# Substitutions in a nanobody against a DUF1492 protein

The target is a bacterial DUF1492 domain-containing protein: MASAKVLYNLEKTMNTYKELKKKLEMLSMSIIKIRPMDGNNNSKITILDKLLEMDDMLDGLDEKEEMLLRLVYLEGTTFEKASSTIGVSRATAFRMRDRAATKIYEMKGRIYVSMPGCV

The starting nanobody, numbered sequentially along its chain, is: QVQLVESGGGLVQAGGSLRLSCGASGTSVDLPRMGWYRQASGKQRELVASIKKDGSTDYADSVKGRFTISRDNAKNTVYLQMNSLKPEDTAVYYCKARLRSGVDRYDYWGQGTQVTVSS

Modelled complex:
């Protein structure tokens, strides 16, 4: 069973992903202005980079785990409907959420970078 | 260990075209995302284009309609077709690939290839 900290991190992560997607769509439609204090003239590029990182975390989950998280946290589907949609029992869906939450929590601290010329 | 080998950079007149290639060696695993970044002298490195294993793409606004990213999943190779080049596209272009092993994620960068666009 995942801890409250791990589940809170999942909820925060999925909410941030949703918010950044909305911001990027608004910026692409020139609906909102970028304030100097929110970054710089490259704020749209930074948002895209963050979204790609978060999308990568979701892509690293099992296929049904990813589908479950997208249905429940991004589309707002009930847990019961989401479990039926992906073809698992309600109990299995809770275990899948717990596994996915644990993977996302661990992935956030485990990115290793290799660049030429890093000394 | 993964090595990224870029090719296709060089000097070209404004309005011209170049095609960059980046091959990943040292692994047989699929790479969930590959992409191109660029860094002009005195500026921050920026995302140019990214492509997922399923073919979905993301582009910086400054290159949309002029650049096309593609990949050959069997060869773990990513390409960047750059058309209608402008002096503002002058930069060192870096290939990036991510390898995933469980919850560990490894970002690999190429050494970069210079693209210079003269008027």
């Amino acid at each position: 069973m995942a801890s409250a900290k791990v589940l809170y991190n999942l909820e925060k992560t999925m909410n941030t992903y949703k918010e950044l997607k909305k911001k990027l769509e608004m910026l692409s439609m020139s609906i909102i202005k970028i304030r100097p204090m929110d970054g710089n003239n490259n704020s749209k590029i930074t948002i895209l980079d963050k979204l790609l990182e978060m999308d990568d975390m979701l892509d690293g989950l099992d296929e049904k785990e990813e589908m479950l998280l997208r249905l429940v946290y991004l589309e707002g589907t009930t847990f019961e409907k989401a479990s039926s949609t992906i073809g698992v029992s309600r109990a299995t869906a809770f275990r899948m959420r717990d596994r996915a939450a644990t993977k996302i929590y661990e992935m956030k601290g485990r990115i290793y970078v290799s660049m030429p010329g890093c000394v | 260990q993964v090595q990224l080998v870029e090719s296709g950079g060089g000097l070209v007149q404004a309005g011209g075209s170049l095609r960059l290639s980046c091959g990943a060696s040292g692994t047989s695993v699929d790479l969930p995302r590959m992409g191109w970044y660029r860094q002009a002298s005195g500026k921050q490195r920026e995302l140019v284009a990214s492509i997922k294993k399923d073919g979905s793409t993301d582009y910086a606004d400054s290159v949309k309609g002029r650049f096309t990213i593609s990949r050959d999943n069997a060869k773990n190779t990513v390409y960047l077709q750059m058309n209608s080049l402008k002096p503002e596209d002058t930069a060192v272009y870096y290939c990036k690939a991510r390898l995933r092993s469980g919850v560990d994620r490894y970002d690999y960068w190429g050494q970069g290839t210079q693209v210079t666009v003269s008027s």

All structures and binding effects here are model predictions, and experiments might show something different.

## V103W

The binder's V103, in CDR3, rests against the target's E106, M107 and R110. Replacing it with tryptophan is predicted to destabilize the complex, so the starting design remains the template, the best design so far. The candidate has no reliable pose to inspect, but the double ring may be too bulky in these surroundings.

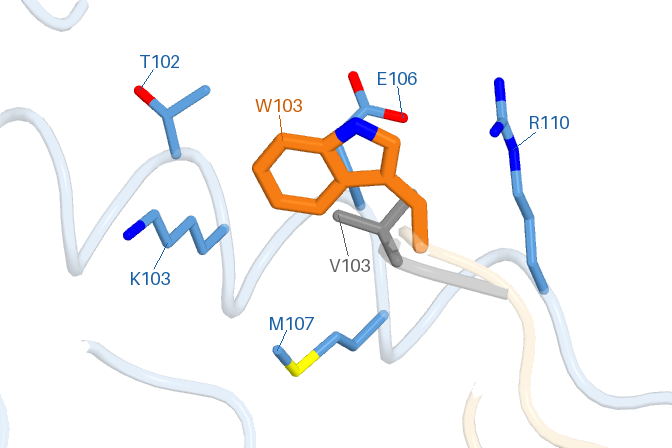
V103W beside target K103, E106, M107 and R110, with the old side chain gray, the new one orange and target residues blue. Here and below, any dashes link polar atoms that lie close in one sampled model; the text goes by what most predictions agree on, which may be fewer bonds.

## Y106E

Further along CDR3, Y106 lies against the target's Y112. With glutamate here, predicted affinity is much lower, and the template is unchanged. The model cannot place this candidate with confidence. A flexible, charged side chain is probably a poor substitute for an aromatic ring at this contact.

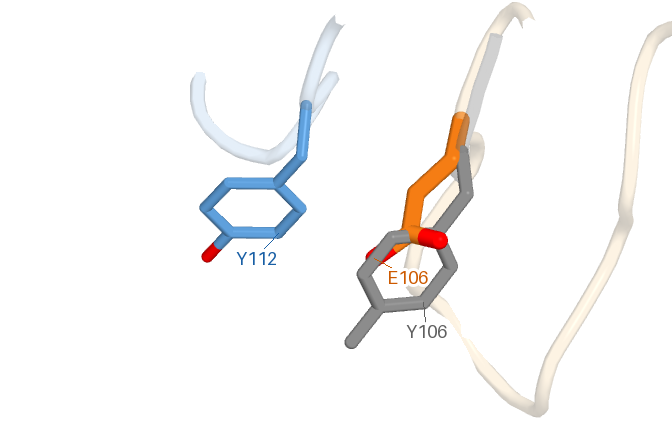
Y106E, laid onto the template's pose, beside target Y112.

## R105L

R105 in CDR3 forms a salt bridge with the target's E53, touches M107 and I111, and hydrogen-bonds to the backbone of M107, R110 and Y112. Leucine is predicted to stabilize the complex greatly, and this candidate becomes the template.

L105 gives up those polar bonds and nestles against target D56, M57 and I111. Elsewhere, binder Y37 and A60 gain packing against D49 and I45, while some contacts disappear, including the salt bridge from binder R98 to E53. The likely lesson is that a compact hydrophobic side chain suits the surface around M57 and I111 better than a long charged one, even at the price of several polar bonds.

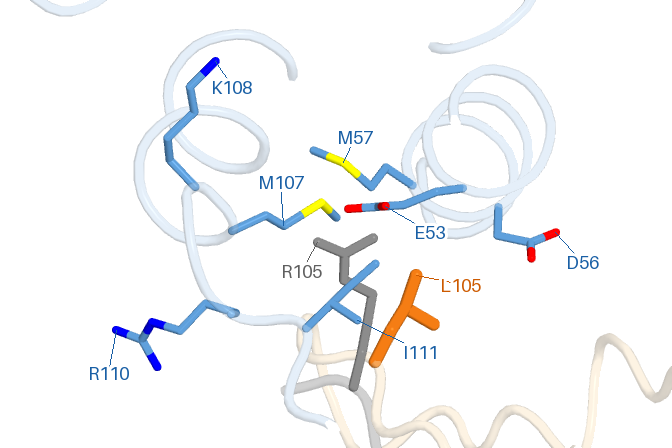
R105L among target E53, D56, M57, M107, R110 and I111.

## R100L

The same arginine-to-leucine substitution is tried at CDR3 position 100, where R100 hydrogen-bonds to the backbone of target D56 and touches G60. The predicted effect is strongly negative, and the template keeps R100. No dependable pose emerges. Leucine's side chain cannot donate a hydrogen bond, and it lacks a positive charge that may be useful beside this acidic helix.

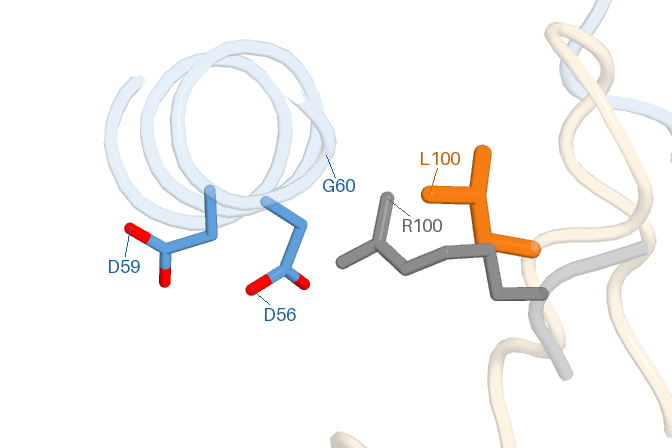
R100L, laid onto the template's pose, near target D56, D59 and G60.

## R33N

In the template, R33 of CDR1 lies against the target's L52 and D56 and forms a salt bridge with the latter. Asparagine is predicted to destabilize the complex severely and is not adopted. The binding geometry becomes uncertain. Being short and neutral, asparagine probably replaces neither the charge pairing nor the packing.

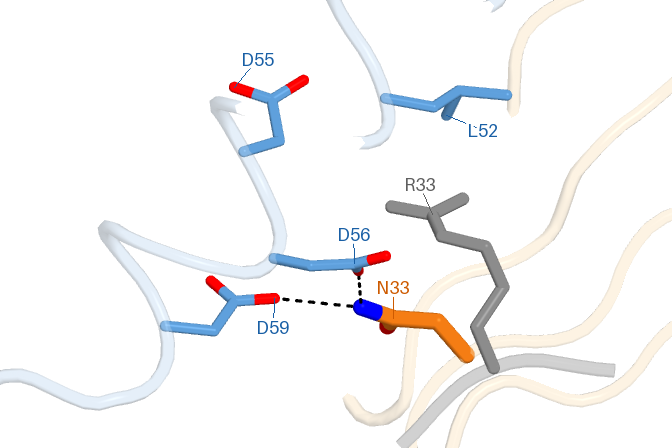
R33N near target L52, D55, D56 and D59.

## R98K

R98 in CDR3 touches the target's E53 and D56, and it too forms a salt bridge with D56. Lysine preserves the positive charge. Predicted affinity is much lower, so R98 stays. With no trustworthy pose, the cause is open, but charge alone appears insufficient. Arginine's flat guanidinium group reaches further and can engage both oxygens of a carboxylate at once.

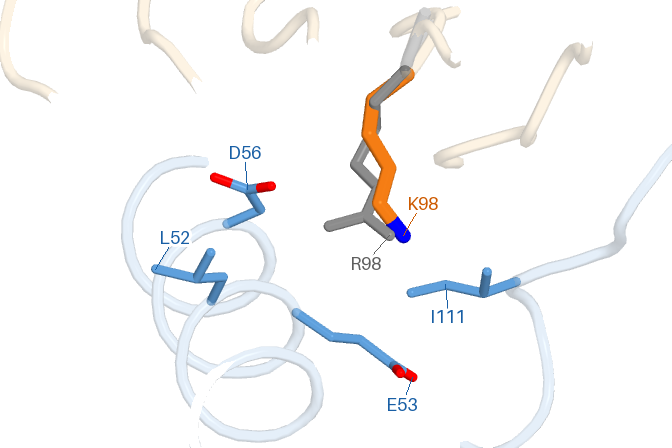
R98K, laid onto the template's pose, near target L52, E53, D56 and I111.

## V103F

With L105 in place, the binder's V103 touches only the target's M107. Substituting phenylalanine is predicted to stabilize the complex, and the template now carries both R105L and V103F.

The ring reaches target M57, G60, L61, K103, I104 and M107, a largely hydrophobic patch spanning two helices. Binder L105 also gains contact with M107, while framework Q111 loses touch with target P116. Phenylalanine seems to fill space that valine leaves empty. Tryptophan may be too large for that space, though it was tried with R105 still present, so the comparison is imperfect.

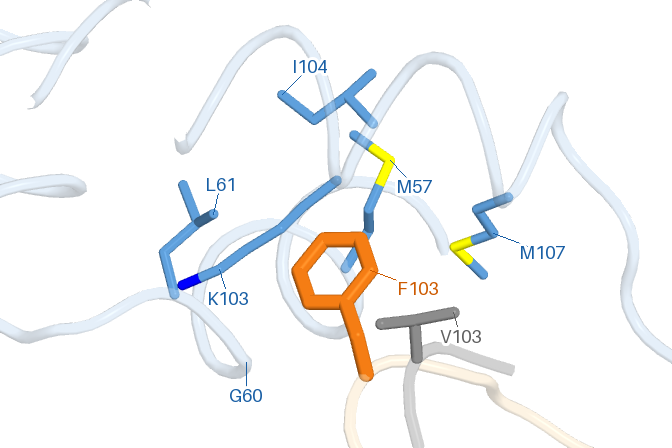
V103F among target M57, G60, L61, K103, I104 and M107.

## R33F

This candidate puts phenylalanine in place of the binder's R33, which packs against target L52 and pairs with D56. The predicted effect is strongly negative, leaving the template as it is. Its placement on the target is unresolved. A ring could in principle cover L52, but like asparagine it offers D56 no opposite charge, which suggests that the salt bridge matters.

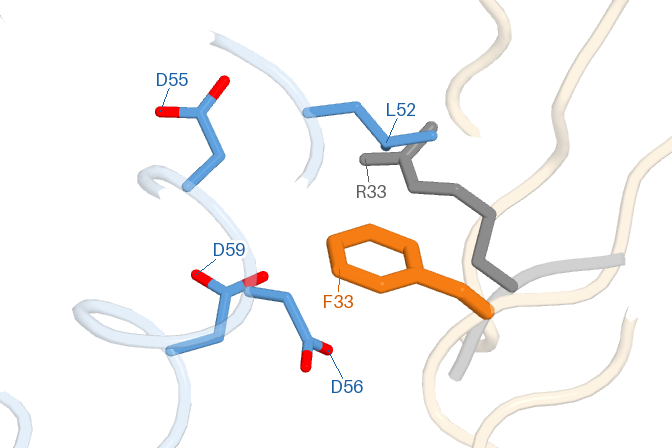
R33F near target L52, D55, D56 and D59.

## R100N

The binder's R100, still hydrogen-bonded to the backbone of target D56, is changed to asparagine, another hydrogen-bond donor. This is predicted to destabilize the complex considerably, and arginine is retained. The model settles on no convincing pose. Taken with the leucine result, this suggests that the position needs arginine's reach, its charge, or both.

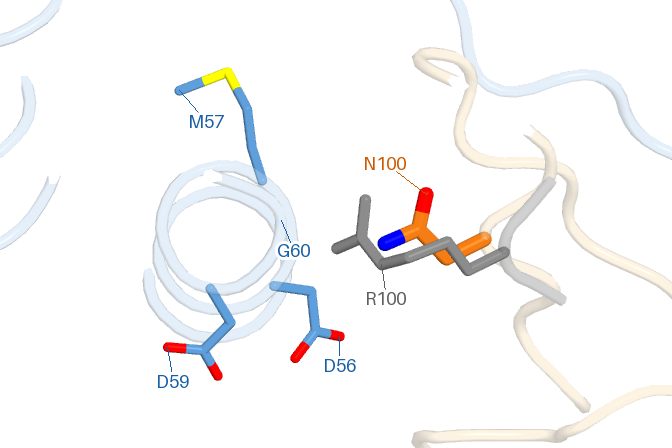
R100N, laid onto the template's pose, near target D56, M57, D59 and G60.

## S56G

The binder's S56, in CDR2, makes no persistent contact with the target. With glycine, predicted affinity is essentially unchanged, and the template keeps serine. G56 also stays clear of the target, although binder D61 loses its packing against K44. This side chain seems to contribute little to the interface.

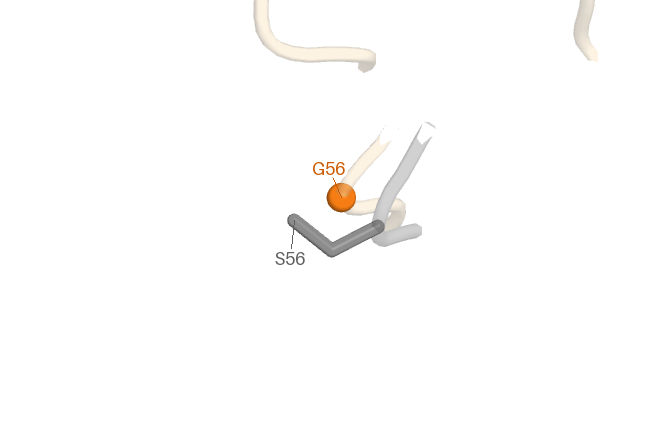
S56G, with no target residue close enough to be drawn.

## Y108P

Y108 in CDR3 likewise has no lasting target contact in the template. Proline here has a large negative predicted effect and is not carried forward. The candidate cannot be positioned reliably, and lost side-chain contacts do not explain the result. Proline restricts the backbone and removes its NH group, so it may distort the loop that presents F103 and L105.

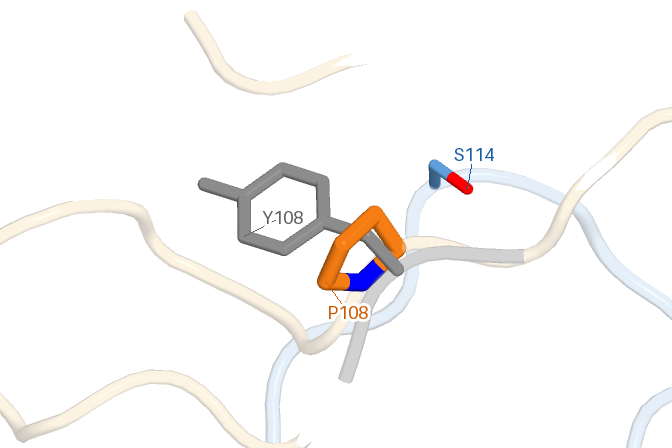
Y108P, laid onto the template's pose, beside target S114.

## L105F

The binder's L105 now sits against target D56 and M107. When it is enlarged to phenylalanine, predicted affinity is much lower, so leucine stays.

F105 keeps both contacts, adds M57 and I111, and forms backbone hydrogen bonds with R110 and Y112. Binder D104 also gains a salt bridge to R110. However, binder L47, A60 and R98 lose their packing against D49, I45 and E53, respectively. The ring may shift the nanobody away from its better fit along that helix. More contacts at one position need not mean a better interface.

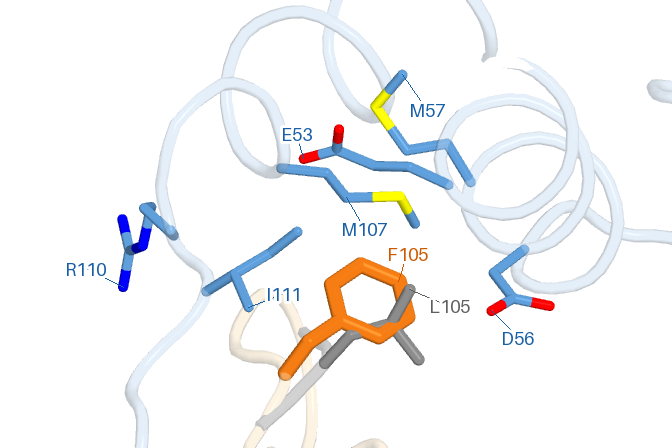
L105F among target E53, D56, M57, M107, R110 and I111.

## D107F

D107 in CDR3 only grazes the target's loop residues I111, Y112 and V113. Phenylalanine is predicted to destabilize the complex markedly, and the template is kept. There is no well-defined pose, and such light contacts explain little. Aspartate may have a role in shaping CDR3 that a hydrophobic ring cannot fill.

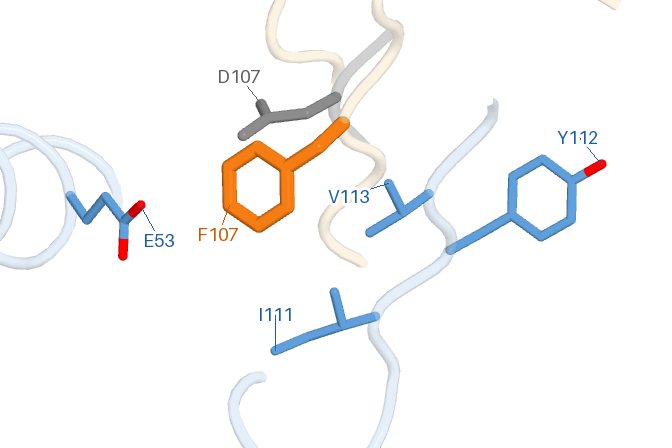
D107F near target E53, I111, Y112 and V113.

## D107A

Alanine now replaces the same binder aspartate at the edge of target I111, Y112 and V113. The predicted effect is strongly negative, so D107 remains.

A107 makes backbone hydrogen bonds with target Y112 and S114, and binder D104 and L105 also engage Y112. Meanwhile, binder F103 loses M57, L47 loses D49, and D61 loses its packing against K44. Because both small and large replacements fare poorly, bulk alone is an unlikely cause. Aspartate may help hold CDR3 in an arrangement that favors the target's helices over its loop.

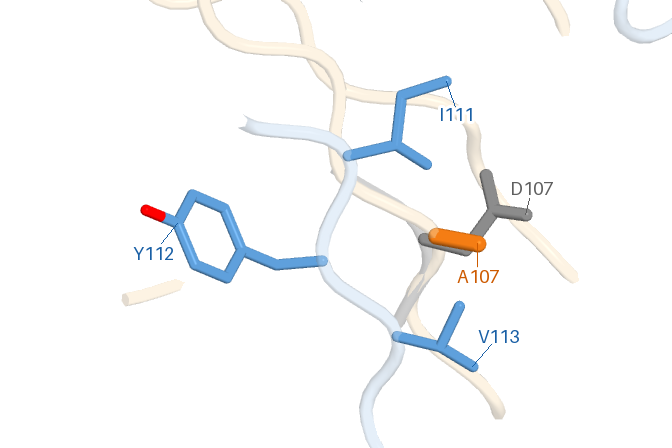
D107A near target I111, Y112 and V113.

## F103P

The binder's F103 covers target M57, G60, L61, K103, I104 and M107. With proline in its place, predicted affinity is lower, and the template retains phenylalanine. P103 merely brushes M107, while binder L105 loses M107 and R98 loses E53. Proline probably leaves the hydrophobic patch unfilled, and it may also bend the loop differently.

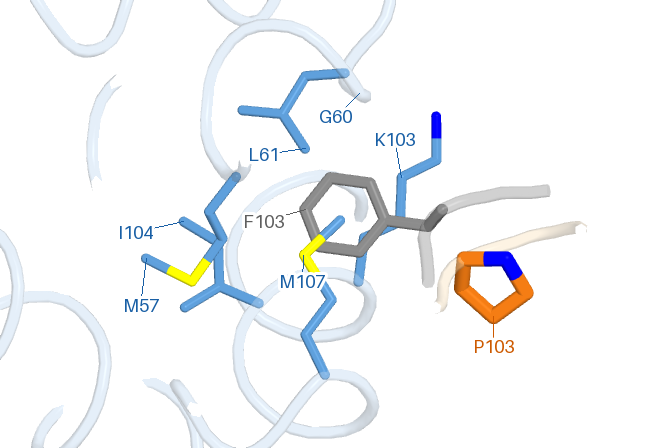
F103P near target M57, G60, L61, K103, I104 and M107.

## L105H

Histidine replaces the binder's L105, which contacts target D56 and M107. The substitution is predicted to destabilize the complex greatly and is not kept. The resulting pose is too uncertain to interpret. Since leucine outperforms arginine, phenylalanine and histidine, the site appears to prefer a moderately sized aliphatic side chain to a charge or a ring.

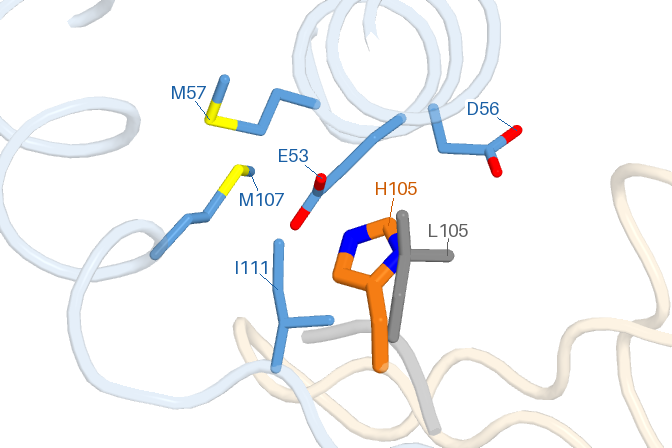
L105H near target E53, D56, M57, M107 and I111.

## The final design

The best design carries R105L and V103F, and has a confidently modelled interface and much higher predicted affinity than the start: QVQLVESGGGLVQAGGSLRLSCGASGTSVDLPRMGWYRQASGKQRELVASIKKDGSTDYADSVKGRFTISRDNAKNTVYLQMNSLKPEDTAVYYCKARLRSGFDLYDYWGQGTQVTVSS

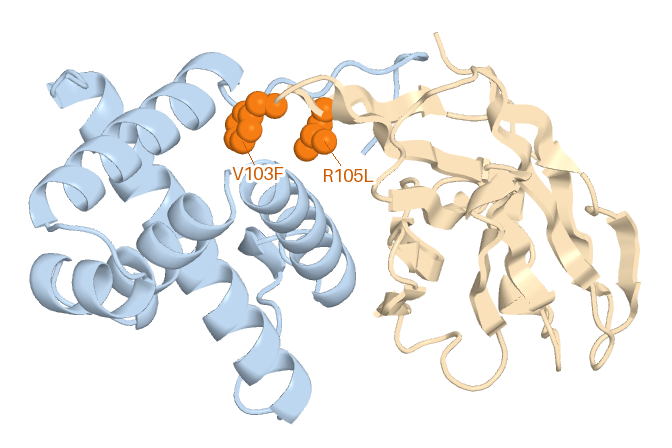
The whole final complex, with the target pale blue, the binder pale orange and the side chains that differ from the start as orange spheres.

## What this target wants from a binder

The predictions favor well-fitted hydrophobic side chains around the target's M57 and M107: phenylalanine at binder position 103 and leucine at 105. Beside them, they favor arginines at binder positions 33, 98 and 100, all converging on target D56. Even lysine is a poor replacement at 98.

The modelled interface extends along the same target helix, where binder Y37 hydrogen-bonds to D49, L47 and D58 pack against L48, and K52 and D61 form salt bridges with D59 and K44. None of these binder positions was varied, so their individual importance is untested.

The predictions argue against tryptophan or proline at binder position 103, rings at 105, glutamate at 106, hydrophobic replacements for D107 and proline at 108. They also disfavor gaining backbone bonds to the target loop around Y112 at the expense of packing along the helix that carries D49 and D56.